The binder covered a surface of a bacterial DUF1802 family protein made of three neighbouring patches: a helix ending in a short loop near the start of the chain, a proline-rich stretch in the middle, and a loop leading into the last helix.

Target sequence: MTQGFKELSSVCQAIASGRQSVLLRKAGLRESTAESVFQAKSFYLLPTLYHEKGSKSVTPDFSISLRVEIIRAGDLLDWSHIEKILPLTAYHPPTIREHFDSRNEHLLHFAHIRAFALSPIWQLPHTPALSGCRSWFDLPSPPAQITETAVPETSTIRQIAQLLP

Starting binder, an 88-residue miniprotein: MEGMTKEEALKYYLLAAQANLEAVREIAGAPLPMKYKKMAFTDAIVFIARALKIEDPEELAERAKKMSLEEMEKYIEEVIEMLKKELQ

Folding the sequences together gives this model.
Amino acid sequence: MTQGFKELSSVCQAIASGRQSVLLRKAGLRESTAESVFQAKSFYLLPTLYHEKGSKSVTPDFSISLRVEIIRAGDLLDWSHIEKILPLTAYHPPTIREHFDSRNEHLLHFAHIRAFALSPIWQLPHTPALSGCRSWFDLPSPPAQITETAVPETSTIRQIAQLLP
Amino acid sequence: MEGMTKEEALKYYLLAAQANLEAVREIAGAPLPMKYKKMAFTDAIVFIARALKIEDPEELAERAKKMSLEEMEKYIEEVIEMLKKELQ
Repeated sequence: MTQGFKELSSVCQAIASGRQSVLLRKAGLRESTAESVFQAKSFYLLPTLYHEKGSKSVTPDFSISLRVEIIRAGDLLDWSHIEKILPLTAYHPPTIREHFDSRNEHLLHFAHIRAFALSPIWQLPHTPALSGCRSWFDLPSPPAQITETAVPETSTIRQIAQLLP
Repeated sequence: MEGMTKEEALKYYLLAAQANLEAVREIAGAPLPMKYKKMAFTDAIVFIARALKIEDPEELAERAKKMSLEEMEKYIEEVIEMLKKELQ
């Protein structure tokens, strides 16, 4: 099954440009592990914007530029470790702190990923099935003509790998 | 919830800018299409400009289409020097 994972457009851009190789999430009330949060090992990133719910905004089609594979997933239990990782990502630190502290549960789940750039970019029309406040979505099969190129491994990506537990 | 203090933000964005500079330098030296290199450099300067509120990030993205990789590298270097002076 083809899986999509919604992520901020800024994070998608950082991954595509070789600046970031980690996804961060907070489990919902019924999830307890990184494996329950990162349910698929291979998936496409669906870019989203903060003003997705803005008044007058039209919900744009998705420009899917990336497929990612999880190398490993785990937990970050110490803010001091997260604080070292964040400058190597496009995440906004106060937002991540809020998630870390959420429900007085001081942890975040991570997925260390490798990424593949799609050519051409997969333009996927927005539909009601792709709406909602959730991360995971079932996607149609990608167009057959799409080819993939591995995103280069930079020193930043290697640093992230070294900082992850 | 409160955001970062001024000093915390400066230290954070100094580290972020340094990491971006190193990443784009590695990309520039790799056997990659120029279109990819331009995308990577553009992403880096736009991220920095947005984070530090230096200028309108969408206006910068348009201007980046006419900037060389060297000009974009210098943009990041100048931001790093500014941040280092602010922290002294």

The binder's first helix ran from the target's Leu86, Pro87 and Pro93, past Arg19, to Thr154, Ser155 and Arg158. Its second helix lay against the target's Gln13, Ser17 and Ala90. Each candidate added one mutation to the running best, initially this starting design. All structures and binding effects described here were computed, and none was measured in an experiment.

## Candidate 1: Tyr36 to Val

Relative to the running best, Tyr36 to Val made the design a far poorer predicted binder. In the binder's second helix, Tyr36 had hydrogen-bonded to the backbone of the target's Ala16 and rested against Ser17 and Pro152. The variant could not be placed reliably on the target, probably because valine lacks both the reach and the hydroxyl to bridge these patches.

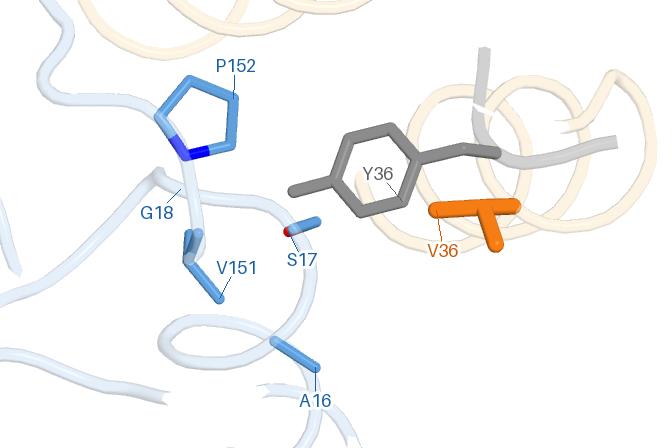
Tyr36 to Val near Ala16, Ser17 and Pro152, with the old side chain gray, the new one orange and target residues blue. The close-ups each come from a single predicted structure, whose polar contacts are dashed; a bond that most other predictions lack is treated as absent in the text.

## Candidate 2: Asp43 to Glu

With Asp43 to Glu, the binder's modelled hold on the target loosened sharply. Asp43, also in the second helix, had touched the target's Gln13, hydrogen-bonded to Ser17 and formed a salt bridge with Arg19. No dependable binding arrangement emerged with glutamate. Since the charge was unchanged, the extra length was the likely problem.

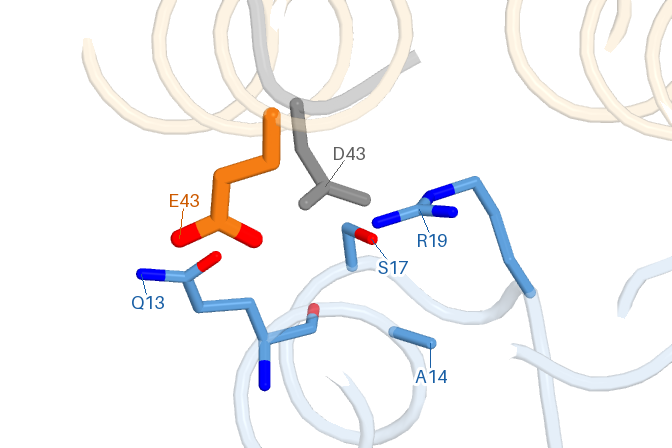
Asp43 to Glu beside the target's Gln13, Ser17 and Arg19.

## Candidate 3: Tyr12 to Phe

Our model suggested that Tyr12 to Phe greatly enhanced recognition of the target. This first-helix ring still lay against the target's Leu86, Pro87 and Pro93, although its hydrogen bond to the Leu86 backbone was gone and the binder's Ala40 eased away from Ser17. On so nonpolar a patch, the hydroxyl may have cost more to strip of water than its bond repaid. This candidate became the running best.

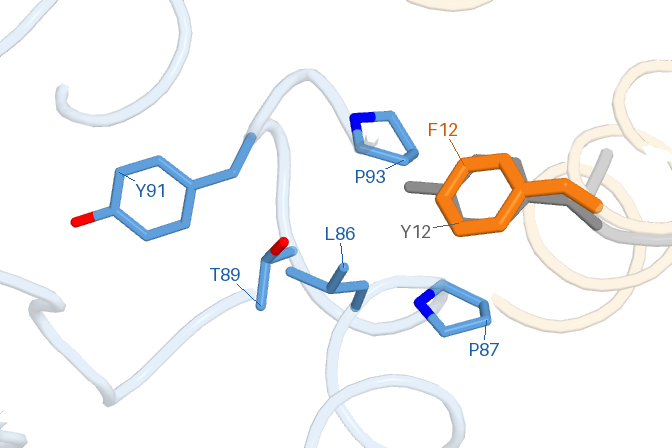
Tyr12 to Phe among the target's Leu86, Pro87 and Pro93.

## Candidate 4: Ala30 to Met

Ala30 to Met, compared with the running best, was predicted to enhance affinity. Alanine, in the loop between the binder's first two helices, had made no lasting target contact. Methionine brushed the target's Pro152, Glu153 and Thr154, while the binder's Asp43 lost its hydrogen bond to Ser17. A flexible, nonpolar chain plausibly suited this edge, though such light contact explained the gain only in part. Met30 was carried forward alongside Phe12.

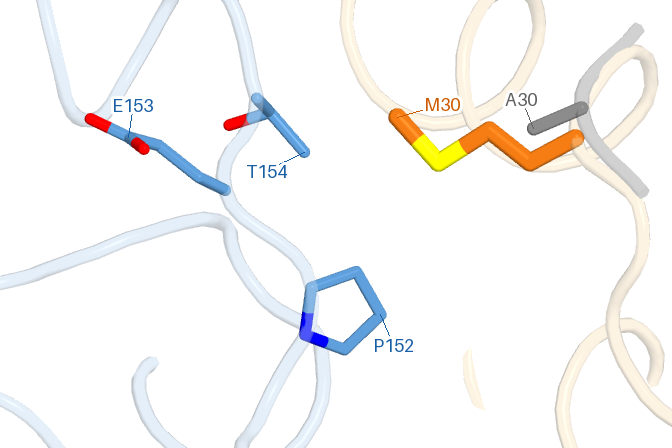
Ala30 to Met next to the target's Pro152, Glu153 and Thr154.

## Candidate 5: Lys37 to Leu

The Lys37 to Leu variant was expected to bind far less tightly than the running best. Neither side chain at this second-helix position held a target contact, and the binder's Asp43 even regained its bond to Ser17. The contacts did not account for the drop, and Lys37 stayed.

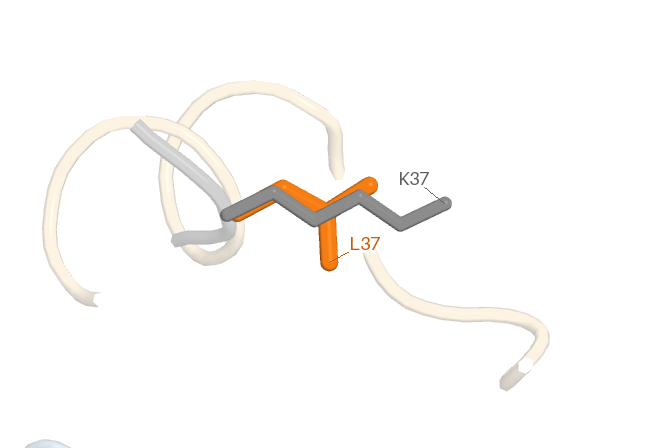
Lys37 to Leu, with no target residue close enough to show.

## Candidate 6: Ala40 to Asp

In the model, Ala40 to Asp seemed to leave affinity much lower. Ala40, on the binder's second helix, had only grazed the target's Ser17, and the variant found no trustworthy position on the target. A larger, charged group may have been hard to fit so close to the target's helix.

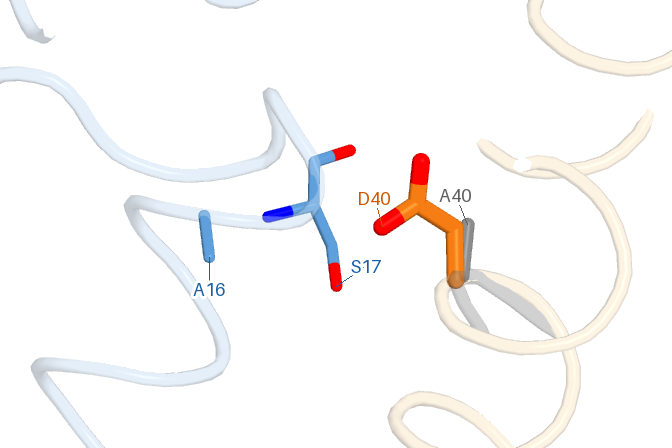
Ala40 to Asp, overlaid on the earlier design's pose, near the target's Ala16 and Ser17.

## Candidate 7: Ala40 to Leu

Ala40 to Leu yielded a much poorer predicted binder than the running best. Leucine pressed against the target's Ser17, but the binder's Tyr36 lost its bond to the Ala16 backbone and Asp43 left Gln13. The binder's Ala23 shifted from Arg19 to Thr154, and Glu22 gained a bond to Gln159. Together with the aspartate result, this suggested that bulk at position 40 displaced the surrounding contacts.

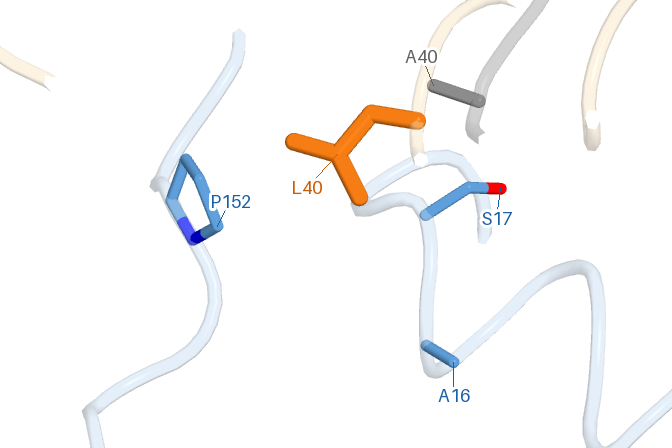
Ala40 to Leu facing the target's Ala16, Ser17 and Pro152.

## Candidate 8: Gly3 to Met

With Gly3 to Met, the computed hold on the target loosened. Glycine, in the binder's opening loop, had just reached the target's Pro94, whereas methionine made no persistent contact. The binder's Tyr13 gained a hydrogen bond to His92 and contact with Pro93, so the interface offered no clear explanation. Glycine's backbone freedom may have mattered.

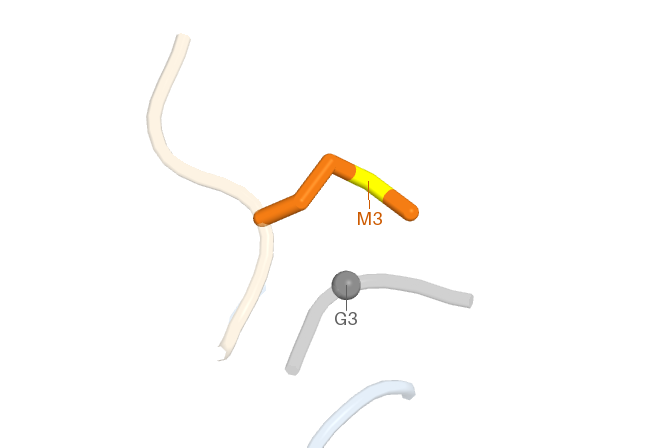
Gly3 to Met, with the old binder overlaid on the new pose and no target residue near enough to show.

## Candidate 9: Glu26 to Asp

Our model suggested that Glu26 to Asp had little effect on recognition. The shorter first-helix acid kept the contact with the target's Thr154 and the hydrogen bonds to Ser155's backbone and side chain, but lost its packing against Ser155 and the salt bridge to Arg158. That bridge appeared dispensable, perhaps offset as the binder's Glu22 bonded to Gln159 and Ala40 settled on Ser17. Glu26 was retained.

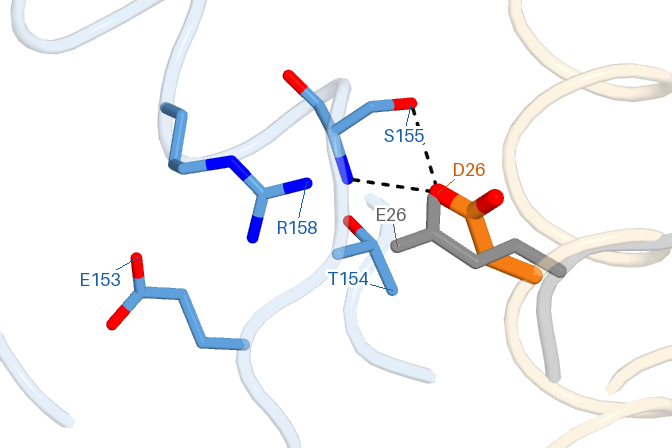
Glu26 to Asp beside the target's Thr154, Ser155 and Arg158.

## Candidate 10: Ala44 to Arg

Ala44 to Arg was predicted to roughly preserve affinity. Where this second-helix alanine had skimmed the target's Arg19, arginine lay against it and hydrogen-bonded to the backbones of Ser17 and Gly18. The binder's Glu22 and Asp43 also gained hydrogen bonds, but Asn20 and Ala23 lost their contacts with Arg19. Gains and losses apparently cancelled, and the mutation was not kept.

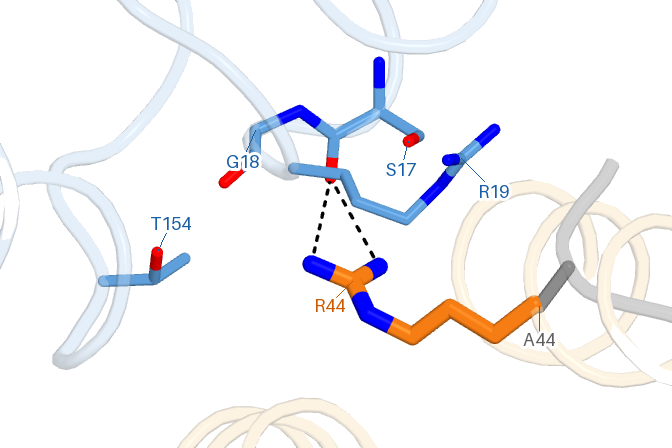
Ala44 to Arg near the target's Ser17, Gly18 and Arg19.

## Candidate 11: Glu22 to Asp

The Glu22 to Asp variant was expected to bind about as well as the running best. From the binder's first helix, glutamate had only lightly met the target's Ser155 and Gln159, and aspartate fell short of both. Those glancing contacts probably contributed little. The running best was unchanged.

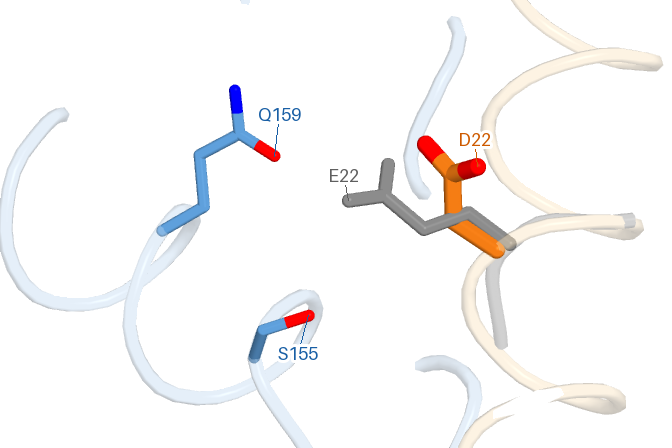
Glu22 to Asp opposite the target's Ser155 and Gln159.

## Candidate 12: Asp43 to Glu

Tried again, now alongside Phe12 and Met30, Asp43 to Glu appeared to leave predicted affinity far lower. Glutamate kept aspartate's contact with the target's Gln13 but lost the salt bridge to Arg19. The longer chain may have pushed a charge into the interface without a suitable partner.

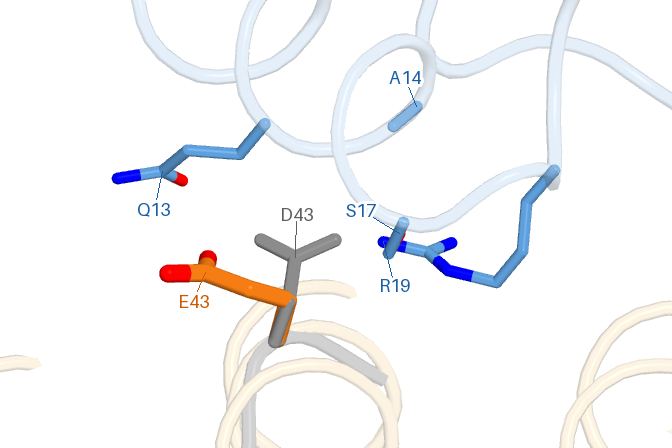
Asp43 to Glu among the target's Gln13, Ser17 and Arg19.

## Candidate 13: Phe12 to Glu

Relative to the running best, Phe12 to Glu made a far poorer binder in the model. The ring had covered the target's Leu86, Pro87 and Pro93, and without it no reliable complex was predicted. A carboxylate was presumably ill suited to this nonpolar patch, so Phe12 stayed.

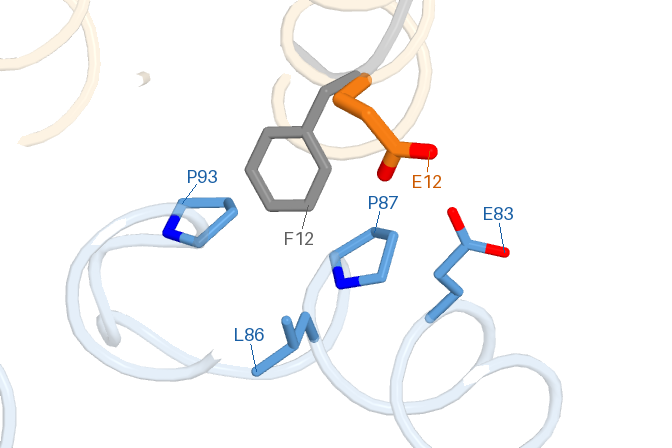
Phe12 to Glu, overlaid on the earlier design's pose, near the target's Glu83, Leu86, Pro87 and Pro93.

## Candidate 14: Val24 to Ala

With Val24 to Ala, the binder's predicted grip weakened. Neither residue at this first-helix position kept contact with the target, and the binder's neighbouring Ala23 gained contact with Thr154. The interface did not explain the loss, though valine may have supported the binder's own fold.

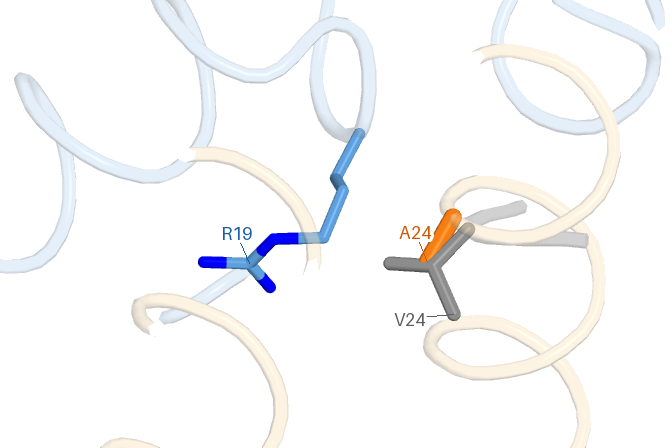
Val24 to Ala, with the target's Arg19 nearby.

## Candidate 15: Glu2 to Asp

The model indicated that Glu2 to Asp left recognition essentially unaffected. Glutamate in the binder's opening loop had grazed the target's Pro94, and aspartate no longer did. So marginal a contact seemed to matter little, and Glu2 remained.

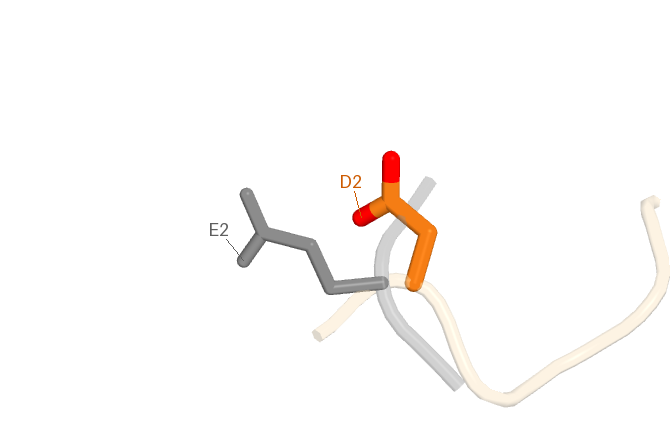
Glu2 to Asp, with no target residue in drawing range.

## Candidate 16: Asp43 to Ala

Asp43 to Ala, compared with the running best, was predicted to keep affinity about level. Alanine gave up the salt bridge to the target's Arg19 and only brushed Gln13 and Ser17. Meanwhile the binder's Ile27, Met39 and Ala40 gained contact with Pro152, Ala16 and Ser17, respectively. Closer packing may have compensated, suggesting that glutamate had suffered from its size more than from the missing bridge. Asp43 was retained.

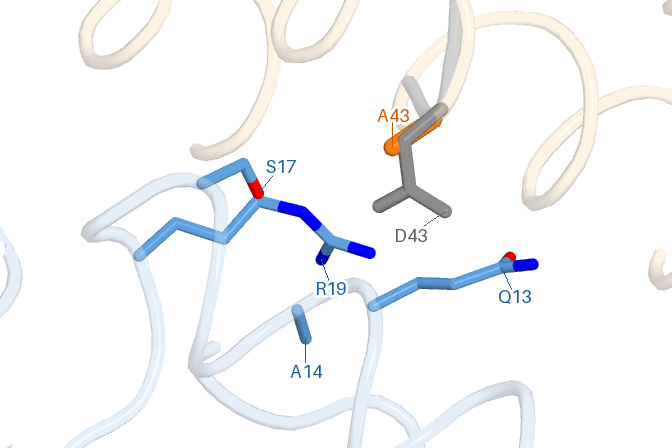
Asp43 to Ala beside the target's Gln13, Ser17 and Arg19.

## Candidate 17: Met30 to Asn

The Met30 to Asn variant was expected to bind much less tightly than the running best. Asparagine skimmed the target's Pro152 but missed Glu153 and Thr154. The binder's Ala23 and Asp43 both lost hold of Arg19, although Asp43 regained its bond to Ser17 and Met1 met His92. A short polar chain seemed a poor substitute for methionine's nonpolar reach.

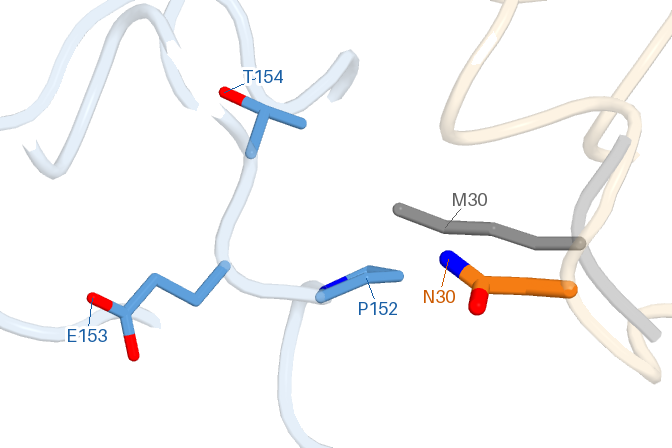
Met30 to Asn next to the target's Pro152, Glu153 and Thr154.

## Candidate 18: Met30 to Phe

Met30 to Phe appeared to leave computed affinity lower. The ring sat more firmly on the target's Pro152 but gave up methionine's light contact with Glu153 and Thr154. Nonpolar character alone was apparently not enough, perhaps because a rigid ring could not follow the loop. Met30 stayed.

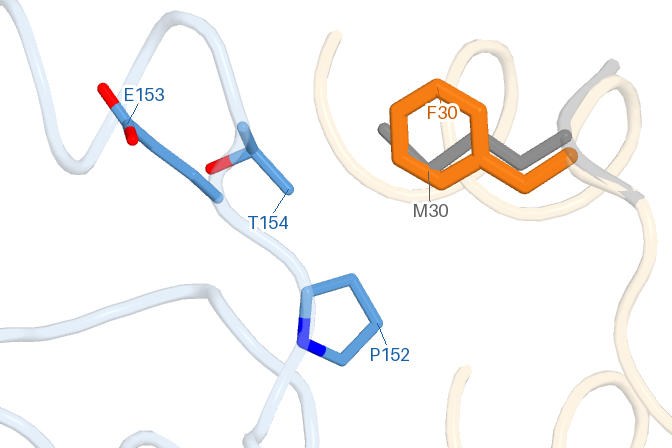
Met30 to Phe against the target's loop of Pro152, Glu153 and Thr154.

## The overall best

The best design was candidate 4, carrying Tyr12 to Phe and Ala30 to Met. It was predicted to bind far better than the start, with a confidently modelled interface.

Final sequence: MEGMTKEEALKFYLLAAQANLEAVREIAGMPLPMKYKKMAFTDAIVFIARALKIEDPEELAERAKKMSLEEMEKYIEEVIEMLKKELQ

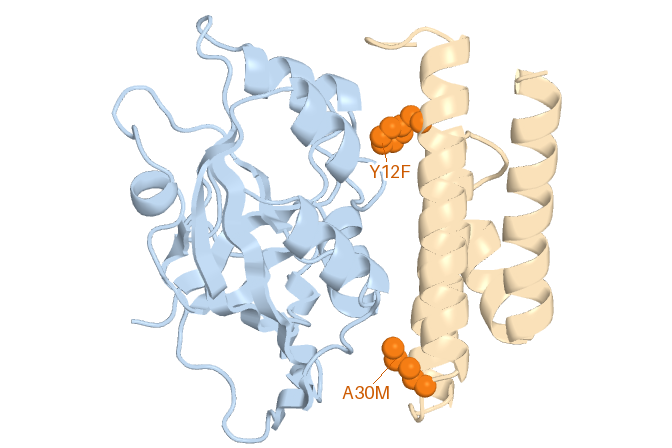
The final complex, with the target pale blue, the binder pale orange, and Phe12 and Met30 as orange spheres.

The predictions favored a nonpolar ring at binder position 12, covering the target's Leu86, Pro87 and Pro93, with Leu15 and Ala16 alongside. They also favored Tyr36 spanning the target's Ala16, Ser17 and Pro152, and a flexible, nonpolar methionine at position 30 by the Pro152 to Thr154 loop. Either acid served at position 26 to hydrogen-bond to the target's Ser155, and the salt bridges from positions 26 and 43 each appeared replaceable.

Facing the target's Ser17, the predictions favored short side chains: alanine at binder position 40, and aspartate or alanine at 43. They argued against extra bulk at those sites, a negative charge at 12, valine at 36, and asparagine or phenylalanine at 30. They also favored keeping the binder's Gly3, Val24 and Lys37, whose replacements fared worse even though these residues made little or no contact with the target.